Scientist: The target is a peptidase C39-like domain-containing protein from Robiginitomaculum sp., possibly just one domain of it: MLKAGAIPNIVAKFCVMLTAITPAFLHSSLANAHEPKLQIRPNAKVYIKPEYRNRIIQNRRYAALPDRAIFLQTDKRWAHKTIGGSNETIKDDGCLVTAVAMALVNLGYPTDPGDLATRLKANRGFNSRGWLVWDGIERATGGHAHAHFFHDKHDNVVRACLSQGYYPLVRFDLPSRKSTHWVMIVRETANGFAIRDPLIKSAQPVLLNTRTKNIHAVRCIGGKPT

The starting design is an 80-residue minibinder: MSEEEERLERLVIEGIIRFAEQSFSEPTPEFRVELAAEIQAAAGPDASPREMIGAVYRRALEVNGRPLDFSDEFREAIRE

This is the structural model for those sequences.
């Protein structure tokens, strides 16, 4: 019997495993490996003993961040500019770049979506698909801002980030477009999280729950401690 | 199949998942397969699991400009 050309490679052998959230054998390996934990630490000058955290929760104030920057991905000043590595424009695929630009301005780093797209291109901040490489943000800002990943329930990450002065960016699906969308959370209210959405022109932040019931990813944009 | 080879194969898969989720805005299951295929092509169709571990590490370093948070076992396998 003639053997086929190549012996199945690792990609072919484990394709199903790569598409799953946690394959059984990989789950065992991940369970033994260092999973990223929530790494946002309080300012070193501020430590809250565990027994006092319940008192703070009982006297809860909703966290709020400055939300001065209001950018739309459709703004003619930058809508036509391409996302690096692709022919896609900020208008069509620039929700994340626009959300990051708002976070950066709110953190005190002057920019706009067009300027940021240029800076990210120059700093390996996009892959060939035009998808953001998170570490490109630090490079594009000369170390002034970072994107932080946390492995925890999304609402926990959002609340921790808000309390630390970091802007949570959240991803969800837009089923009508068969695409993903990113927005910036600026505060928590009694009615849920309030957002700046690169596709929604509004003087006031809108509620996240009018856009989605499910967050699929969180990435928090924070400044460098001085 | 040897126990060592099985271990190294699990580390390749773990490494690709960690690489995608730490580095890119869209680490979808479909993207993980595409990323794995890109790395396999760079390492060669007959690359061993150990060669694949090295390829994942190098590609992640190229993309990010710094080492990513891989497991201790993954990092140990690179030194071997």
């Amino acid at each position: 019997m003639l053997k086929a050309g190549a012996i199945p490679n690792i990609v072919a052998k484990f394709c199903v495993m790569l598409t799953a959230i946690t394959p059984a054998f990989l789950h065992s390996s991940l369970a033994n490996a260092h999973e990223p934990k929530l790494q946002i630490r309080p300012n070193a000058k501020v430590y809250i003993k565990p027994e006092y955290r319940n008192r703070i929760i009982q006297n809860r104030r909703y966290a709020a961040l400055p939300d001065r920057a209001i950018f739309l991905q459709t703004d003619k000043r930058w809508a036509h500019k391409t996302i690096g590595g692709s022919n896609e424009t900020i208008k069509d695929d620039g929700c994340l770049v626009t959300a990051v630009a708002m976070a950066l301005v709110n953190l005190g780093y002057p920019t706009d979506p067009g300027d940021l797209a240029t800076r990210l291109k120059a700093n390996r901040g996009f892959n060939s698909r035009g998808w953001l490489v998170w570490d490109g943000i630090e490079r594009a800002t000369g170390g002034h801002a970072h994107a932080h990943f946390f492995h925890d329930k999304h609402d926990n990450v959002v609340r921790a980030c808000l309390s630390q002065g970091y802007y949570p960016l959240v991803r969800f699906d837009l089923p009508s477009r068969k695409s993903t969308h990113w927005v910036m959370i600026v505060r928590e209210t009694a009615n849920g999280f309030a957002i700046r959405d690169p596709l929604i022109k509004s003087a006031q932040p809108v509620l996240l729950n009018t856009r989605t019931k499910n967050i699929h990813a969180v990435r928090c944009i924070g400044g460098k401690p001085t | 199949m040897s126990e060592e080879e099985e271990r190294l194969e699990r580390l390749v898969i773990e490494g690709i998942i960690r690489f995608a989720e730490q580095s890119f805005s869209e680490p979808t299951p479909e993207f993980r397969v595409e990323l794995a295929a890109e790395i396999q092509a760079a390492a060669g169709p007959d690359a061993s699991p150990r060669e694949m571990i090295g390829a994942v590490y190098r590609r992640a370093l190229e993309v990010n400009g710094r080492p990513l948070d891989f497991s201790d076992e993954f990092r140990e396998a690179i030194r071997e």

Where do they meet?

Colleague: The binder's first two helices lie against a largely hydrophobic helical stretch of the target, including F14, L18 and L26. The loop between them runs along target W131 to W134, with target R129 and D135 offering charges nearby. Every structure and effect here comes from a computed assessment of the interface, and none is measured.

Scientist: Each round is compared with the reference, the best design so far. The first makes two substitutions, R to L at position 32 and R to Q at position 75. R32 hydrogen-bonds to the backbone of target L18 and A20, while R75 has no lasting contact. What happens?

Colleague: The predicted effect is negative, and no reliable complex emerges. Leucine's side chain cannot donate those hydrogen bonds, which may explain it.

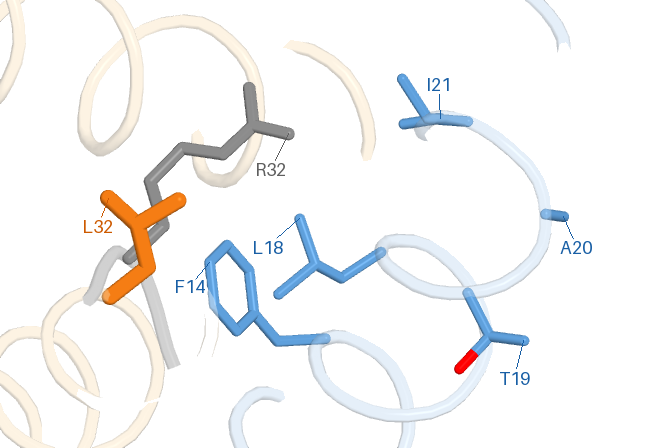
R to L at position 32 near target L18 and A20, with the old side chain gray, the new one orange and target residues blue. Dashes in these pictures mark polar contacts in a single prediction; the text goes by what most predictions agree on, which may be fewer bonds.

Scientist: Next come E to Y at position 14, F to L at 31 and V to I at 33. E14 touches target L26 and hydrogen-bonds to S29, F31 rests on target W131, and V33 on target C15.

Colleague: This underperforms in silico, leaving the binder's placement uncertain. Losing an aromatic ring beside the tryptophan could matter, but all three substitutions alter contacts.

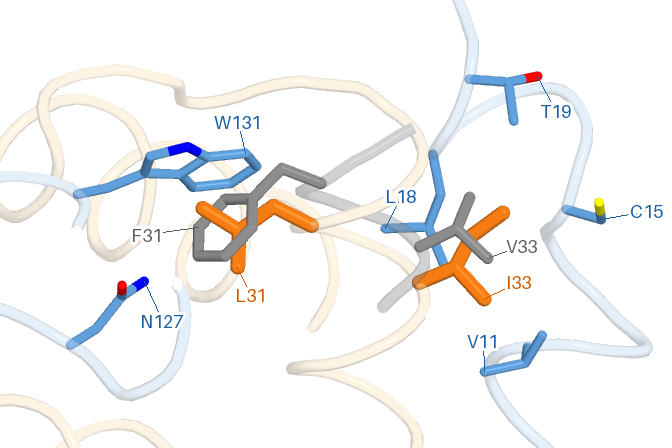
V to I at position 33 and F to L at 31, with target C15 and W131.

Scientist: What about F to Y at position 24, T to D at 28 and F to Y at 31? F24 lies against target N127 and V133 and hydrogen-bonds to W134 through the backbone. T28 has no regular partner, and F31 touches target W131.

Colleague: The set is predicted to improve binding and becomes the reference. D28 forms a salt bridge with target R129 and touches W131. Y24 keeps the old contacts, and Y31 adds target R129, although the first helix loses some contacts. The new charge pair is a plausible contributor, but nothing isolates it.

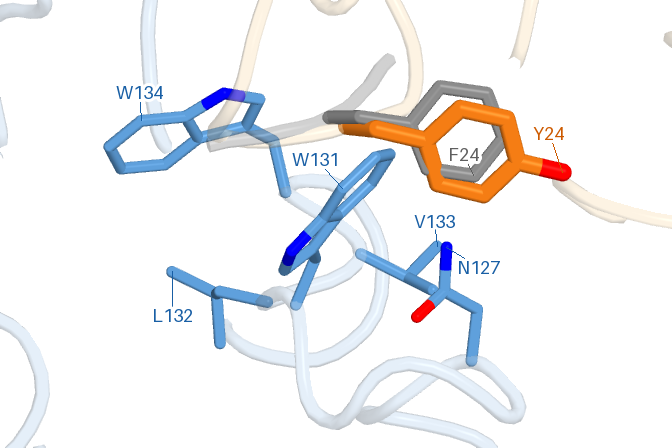
F to Y at position 24, with target N127, V133 and W134.

Scientist: Then S to N at position 23, E to K at 34 and V to L at 63. S23 pairs backbone to backbone with target W134, E34 forms a salt bridge with target R129, and V63 grazes target R124, V133 and R139.

Colleague: That is predicted to be very damaging, with no dependable arrangement of the chains. Lysine replaces attraction to the arginine with repulsion, a likely part of the cost.

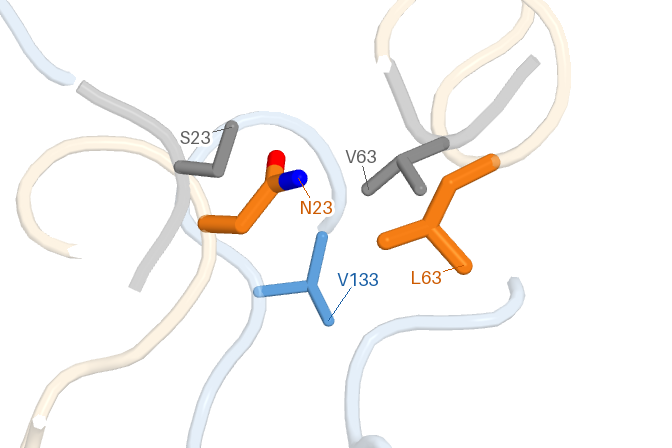
S to N at position 23 and V to L at 63, near target V133.

Scientist: Suppose E to K at position 34 comes with M to R at 1 and A to R at 36. E34 has its salt bridge, M1 has no stable contact, and A36 touches target F14.

Colleague: The predicted effect is negative. K34 sits near target R129, positive against positive, and neither new arginine finds a partner. The binder shifts, losing contacts including E9's salt bridge with target K13. Both repulsion and a bulky charge beside target F14 may contribute.

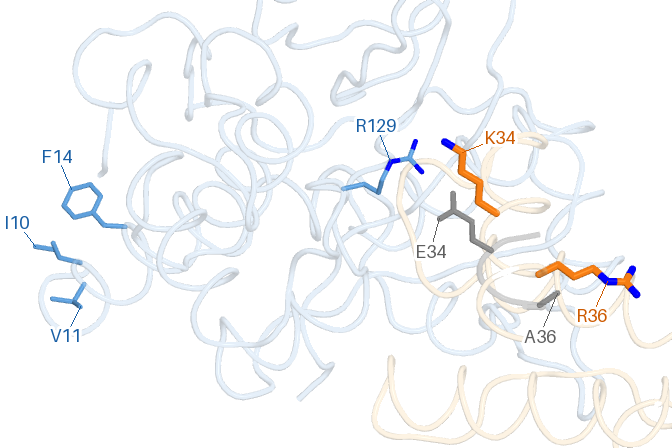
E to K at position 34 and A to R at 36, with target F14 and R129.

Scientist: And S to R at position 23, E to Y at 26 and P to L at 49? S23 has its backbone pairing, E26 touches target W131 and hydrogen-bonds to T180, and P49 makes no consistent contact.

Colleague: These underperform badly in silico, and the complex is unresolved. Two large side chains may crowd a closely fitted segment.

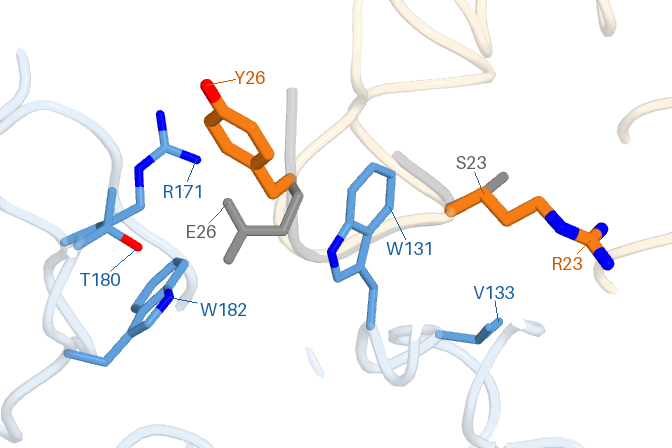
E to Y at position 26 and S to R at 23, with target W131, V133 and T180.

Scientist: Now Y to F at position 24, M to F at 52 and R to F at 66. Y24 contacts target N127, V133 and W134, M52 touches target I10, and R66 forms a salt bridge with target D135.

Colleague: They are predicted to impair binding severely, and no trustworthy structure results. Phenylalanine already fitted at 24 in the starting design, so I suspect the missing salt bridge or the ring at 52.

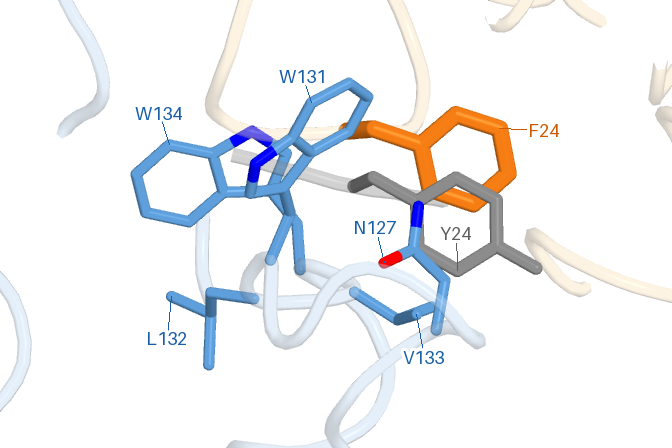
Y to F at position 24, beside target N127, V133 and W134.

Scientist: How about I to V at position 17 and E to K at 26? I17 only brushes target L30, while E26 contacts target W131 and T180.

Colleague: The pair underperforms in silico. In a shifted complex, V17 reaches target L26, and K26 keeps target W131 but loses the T180 hydrogen bond. D28 also loses its salt bridge. A positive charge probably suits this spot poorly, with target R171 nearby.

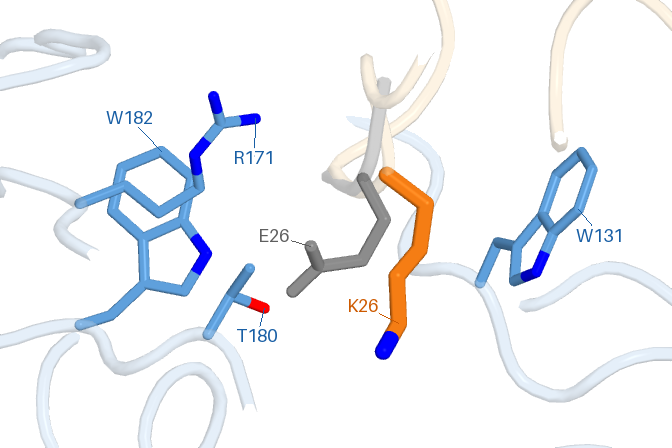
E to K at position 26, with target W131, R171 and T180.

Scientist: Next, I to V at position 13 joins E to K at 34. I13 rests against target F14 and M17, and E34 pairs with target R129.

Colleague: The predicted effect is strongly negative, with no credible placement. The charge reversal is again a suspect, though valine's share is unknown.

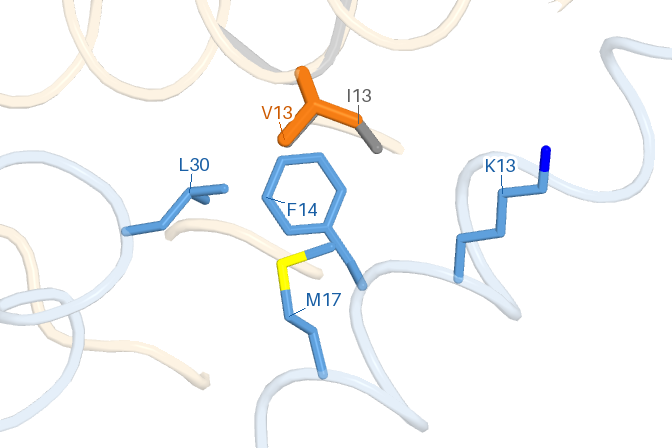
I to V at position 13, laid onto the earlier design's pose, near target F14 and M17.

Scientist: What of R to K at position 18 and A to R at 36? R18 touches target H151, and A36 touches target F14.

Colleague: That is predicted to be damaging. Neither new residue holds a contact, and the binder moves away from some contacts with target K13, F14 and L18. The earlier arginine at 36 also came with a shift, so it may fit this hydrophobic surface poorly.

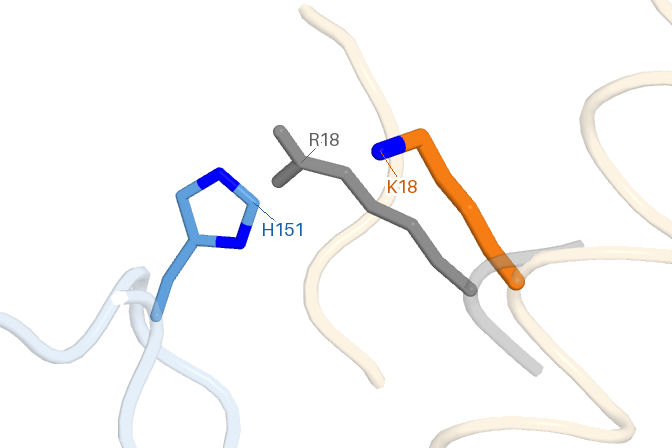
R to K at position 18, near target H151.

Scientist: Then E to W at position 5, Y to T at 31 and P to Y at 45. Only Y31 has persistent contacts, with target R129 and W131.

Colleague: The design underperforms by a wide margin in silico, and its docking is uncertain. Threonine, like leucine earlier, lacks the flat ring that probably suits those neighbors.

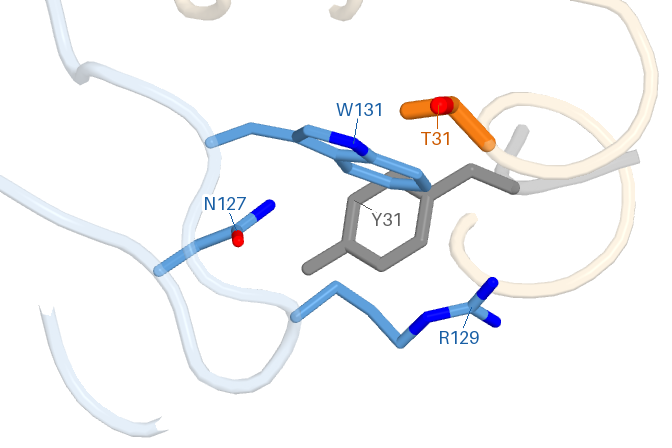
Y to T at position 31, with target R129 and W131.

Scientist: Consider S to A at position 23, Y to F at 31 and N to S at 64. S23 pairs with target W134, Y31 touches target R129 and W131, and N64 touches target D135 and makes a backbone hydrogen bond to R139.

Colleague: This is predicted to be advantageous, and all three carry forward in the new reference. A23 keeps the backbone pairing and F31 keeps both contacts, suggesting neither hydroxyl is needed. S64 trades the bond to target R139 for one to D135, which R66 now also leans against. That closer fit around the aspartate may help.

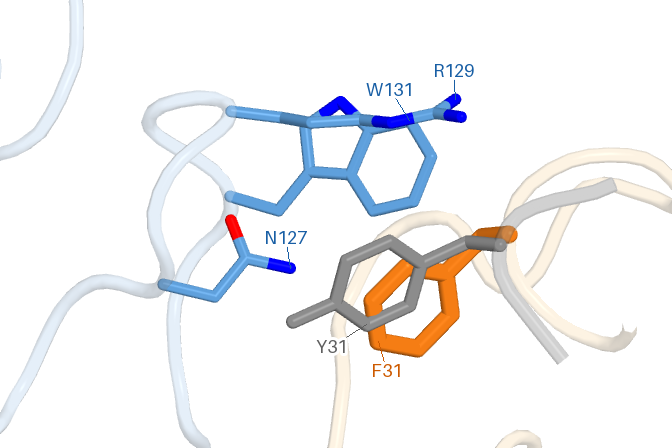
Y to F at position 31, with target R129 and W131.

Scientist: Next are E to R at position 26, E to Q at 30 and R to G at 66. E26 contacts target W131 and T180, E30 has no fixed partner, and R66 pairs with target D135.

Colleague: A large negative effect is predicted. R26 keeps target W131 and gains a salt bridge with D93 but loses T180, while Q30 skims target R129. Neither G66 nor S64 now holds target D135. The new charge pair apparently cannot offset those losses.

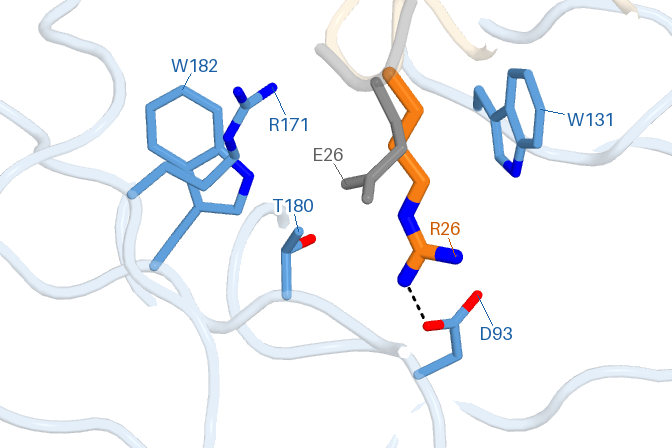
E to R at position 26, with target D93, W131 and T180.

Scientist: And I to V at position 16, D to N at 28 and R to K at 66? I16 touches target L18, D28 contacts target R129 and W131, and R66 lies against target D135 in a salt bridge.

Colleague: Together they are predicted to impair binding sharply. V16 loses its contact, and neutral N28 loses its salt bridge and scarcely reaches target W131. K66 keeps the charge pair without the close packing. Each conservative substitution gives something up, and the losses probably accumulate.

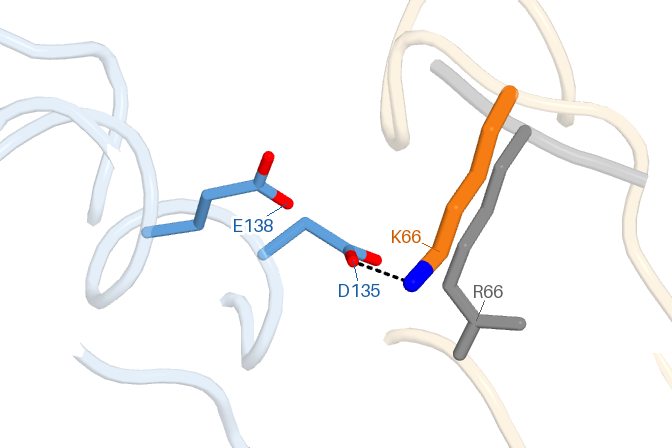
R to K at position 66, near target D135 and E138.

Scientist: Now I to A at position 13, Y to W at 24 and S to A at 25. I13 touches target F14 and L18, and Y24 contacts target N127, V133 and W134. S25 hydrogen-bonds to target L132 through both backbone and side chain, and also contacts W134 and R171.

Colleague: The predicted effect is heavily negative. A13 touches target F14 and M17, and W24 retains the old contacts. A25 keeps the backbone pairing and reaches target W182, but loses the side-chain bond to L132 and the bond to R171. The missing serine hydroxyl is a plausible cause.

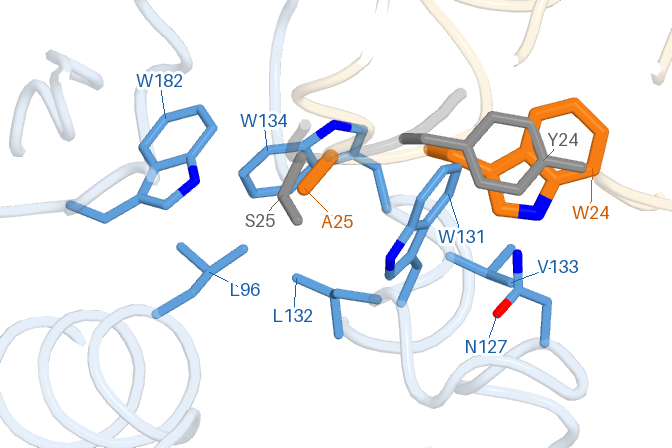
S to A at position 25 and Y to W at 24, with target L132, V133 and W134.

Scientist: What follows from E to Q at position 34, A to M at 37 and V to D at 63? E34 pairs with target R129, A37 grazes target V11, and V63 lightly meets target R124, V133 and R139.

Colleague: They are predicted to be highly damaging, and no convincing complex forms. Merely neutralizing position 34 may be costly, though the other substitutions could contribute.

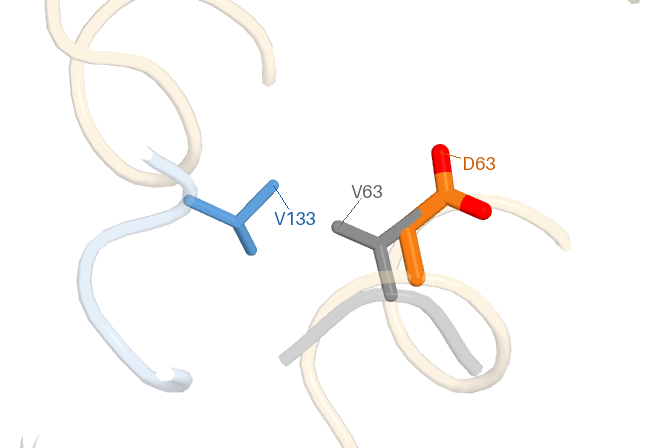
V to D at position 63, near target V133.

Scientist: Then I to G at position 13, E to I at 30 and E to Q at 62. I13 touches target F14 and L18, E30 has no partner, and E62 brushes target R124.

Colleague: This underperforms in silico. G13 hardly meets target F14, I30 finds nothing, and Q62 makes a backbone hydrogen bond to target R124. The binder shifts and sheds contacts. Glycine offers little surface and may loosen the helix.

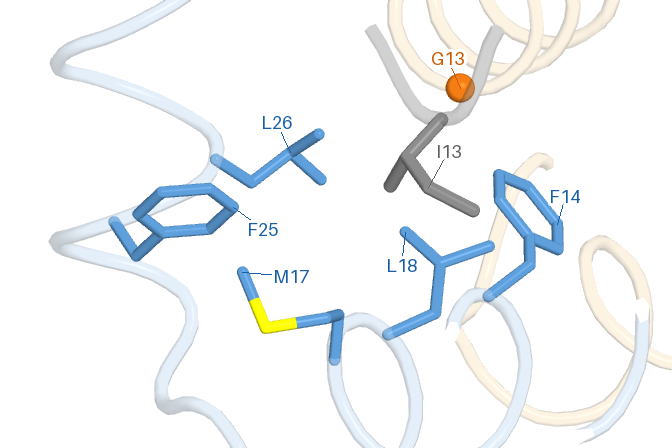
I to G at position 13, with target F14 and L18.

Scientist: How about I to K at position 13 and R to E at 18? I13 touches target F14 and L18, while R18 has no steady contact in this reference.

Colleague: The pair is predicted to improve binding and becomes the reference. The binder shifts, with its K13 against target F14 and M17, probably using lysine's long hydrocarbon stem. E18 touches target L30 and hydrogen-bonds to H151, which binder D69 now also reaches. These gains may outweigh a few lost contacts, though neither substitution is tested alone.

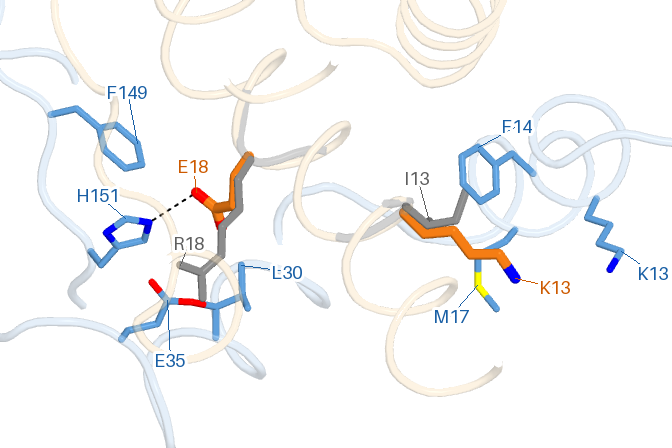
I to K at position 13 and R to E at 18, with target F14, M17, L30 and H151.

Scientist: Which design is best overall?

Colleague: That one, which far outperforms the start in silico and has a confidently predicted interface. It carries K13, E18, A23, Y24, D28 and S64: MSEEEERLERLVKEGIIEFAEQAYSEPDPEFRVELAAEIQAAAGPDASPREMIGAVYRRALEVSGRPLDFSDEFREAIRE

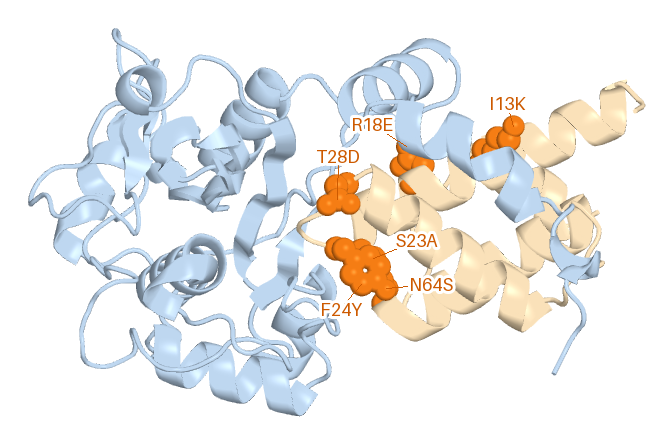
The whole final complex, with the target pale blue, the binder pale orange and side chains that differ from the start as orange spheres.

Scientist: So what does this target want?

Colleague: Since substitutions come in groups, individual preferences are inferences. The predictions favor binder positions 23 to 26 running closely along target W131 to W134, with a small residue at 23, tyrosine at 24, serine at 25 and glutamate at 26. An aromatic ring at 31 suits target W131, and arginine at 32 bonds to the backbone of target L18.

They also favor glutamate at 34 facing target R129, serine at 64 and arginine at 66 facing target D135, and glutamate at 18 facing target H151. Aspartate at 28 accompanies a gain, although its contacts fade in the final model. The target's hydrophobic helix appears to want nonpolar surface from positions 12, 13, 16 and 17, which even lysine can supply at 13.

The predictions argue against positive charge at 26 or 34, bulk at 23 or 36, shortening the side chain at 13, and removing the ring at 31 or the charge at 66.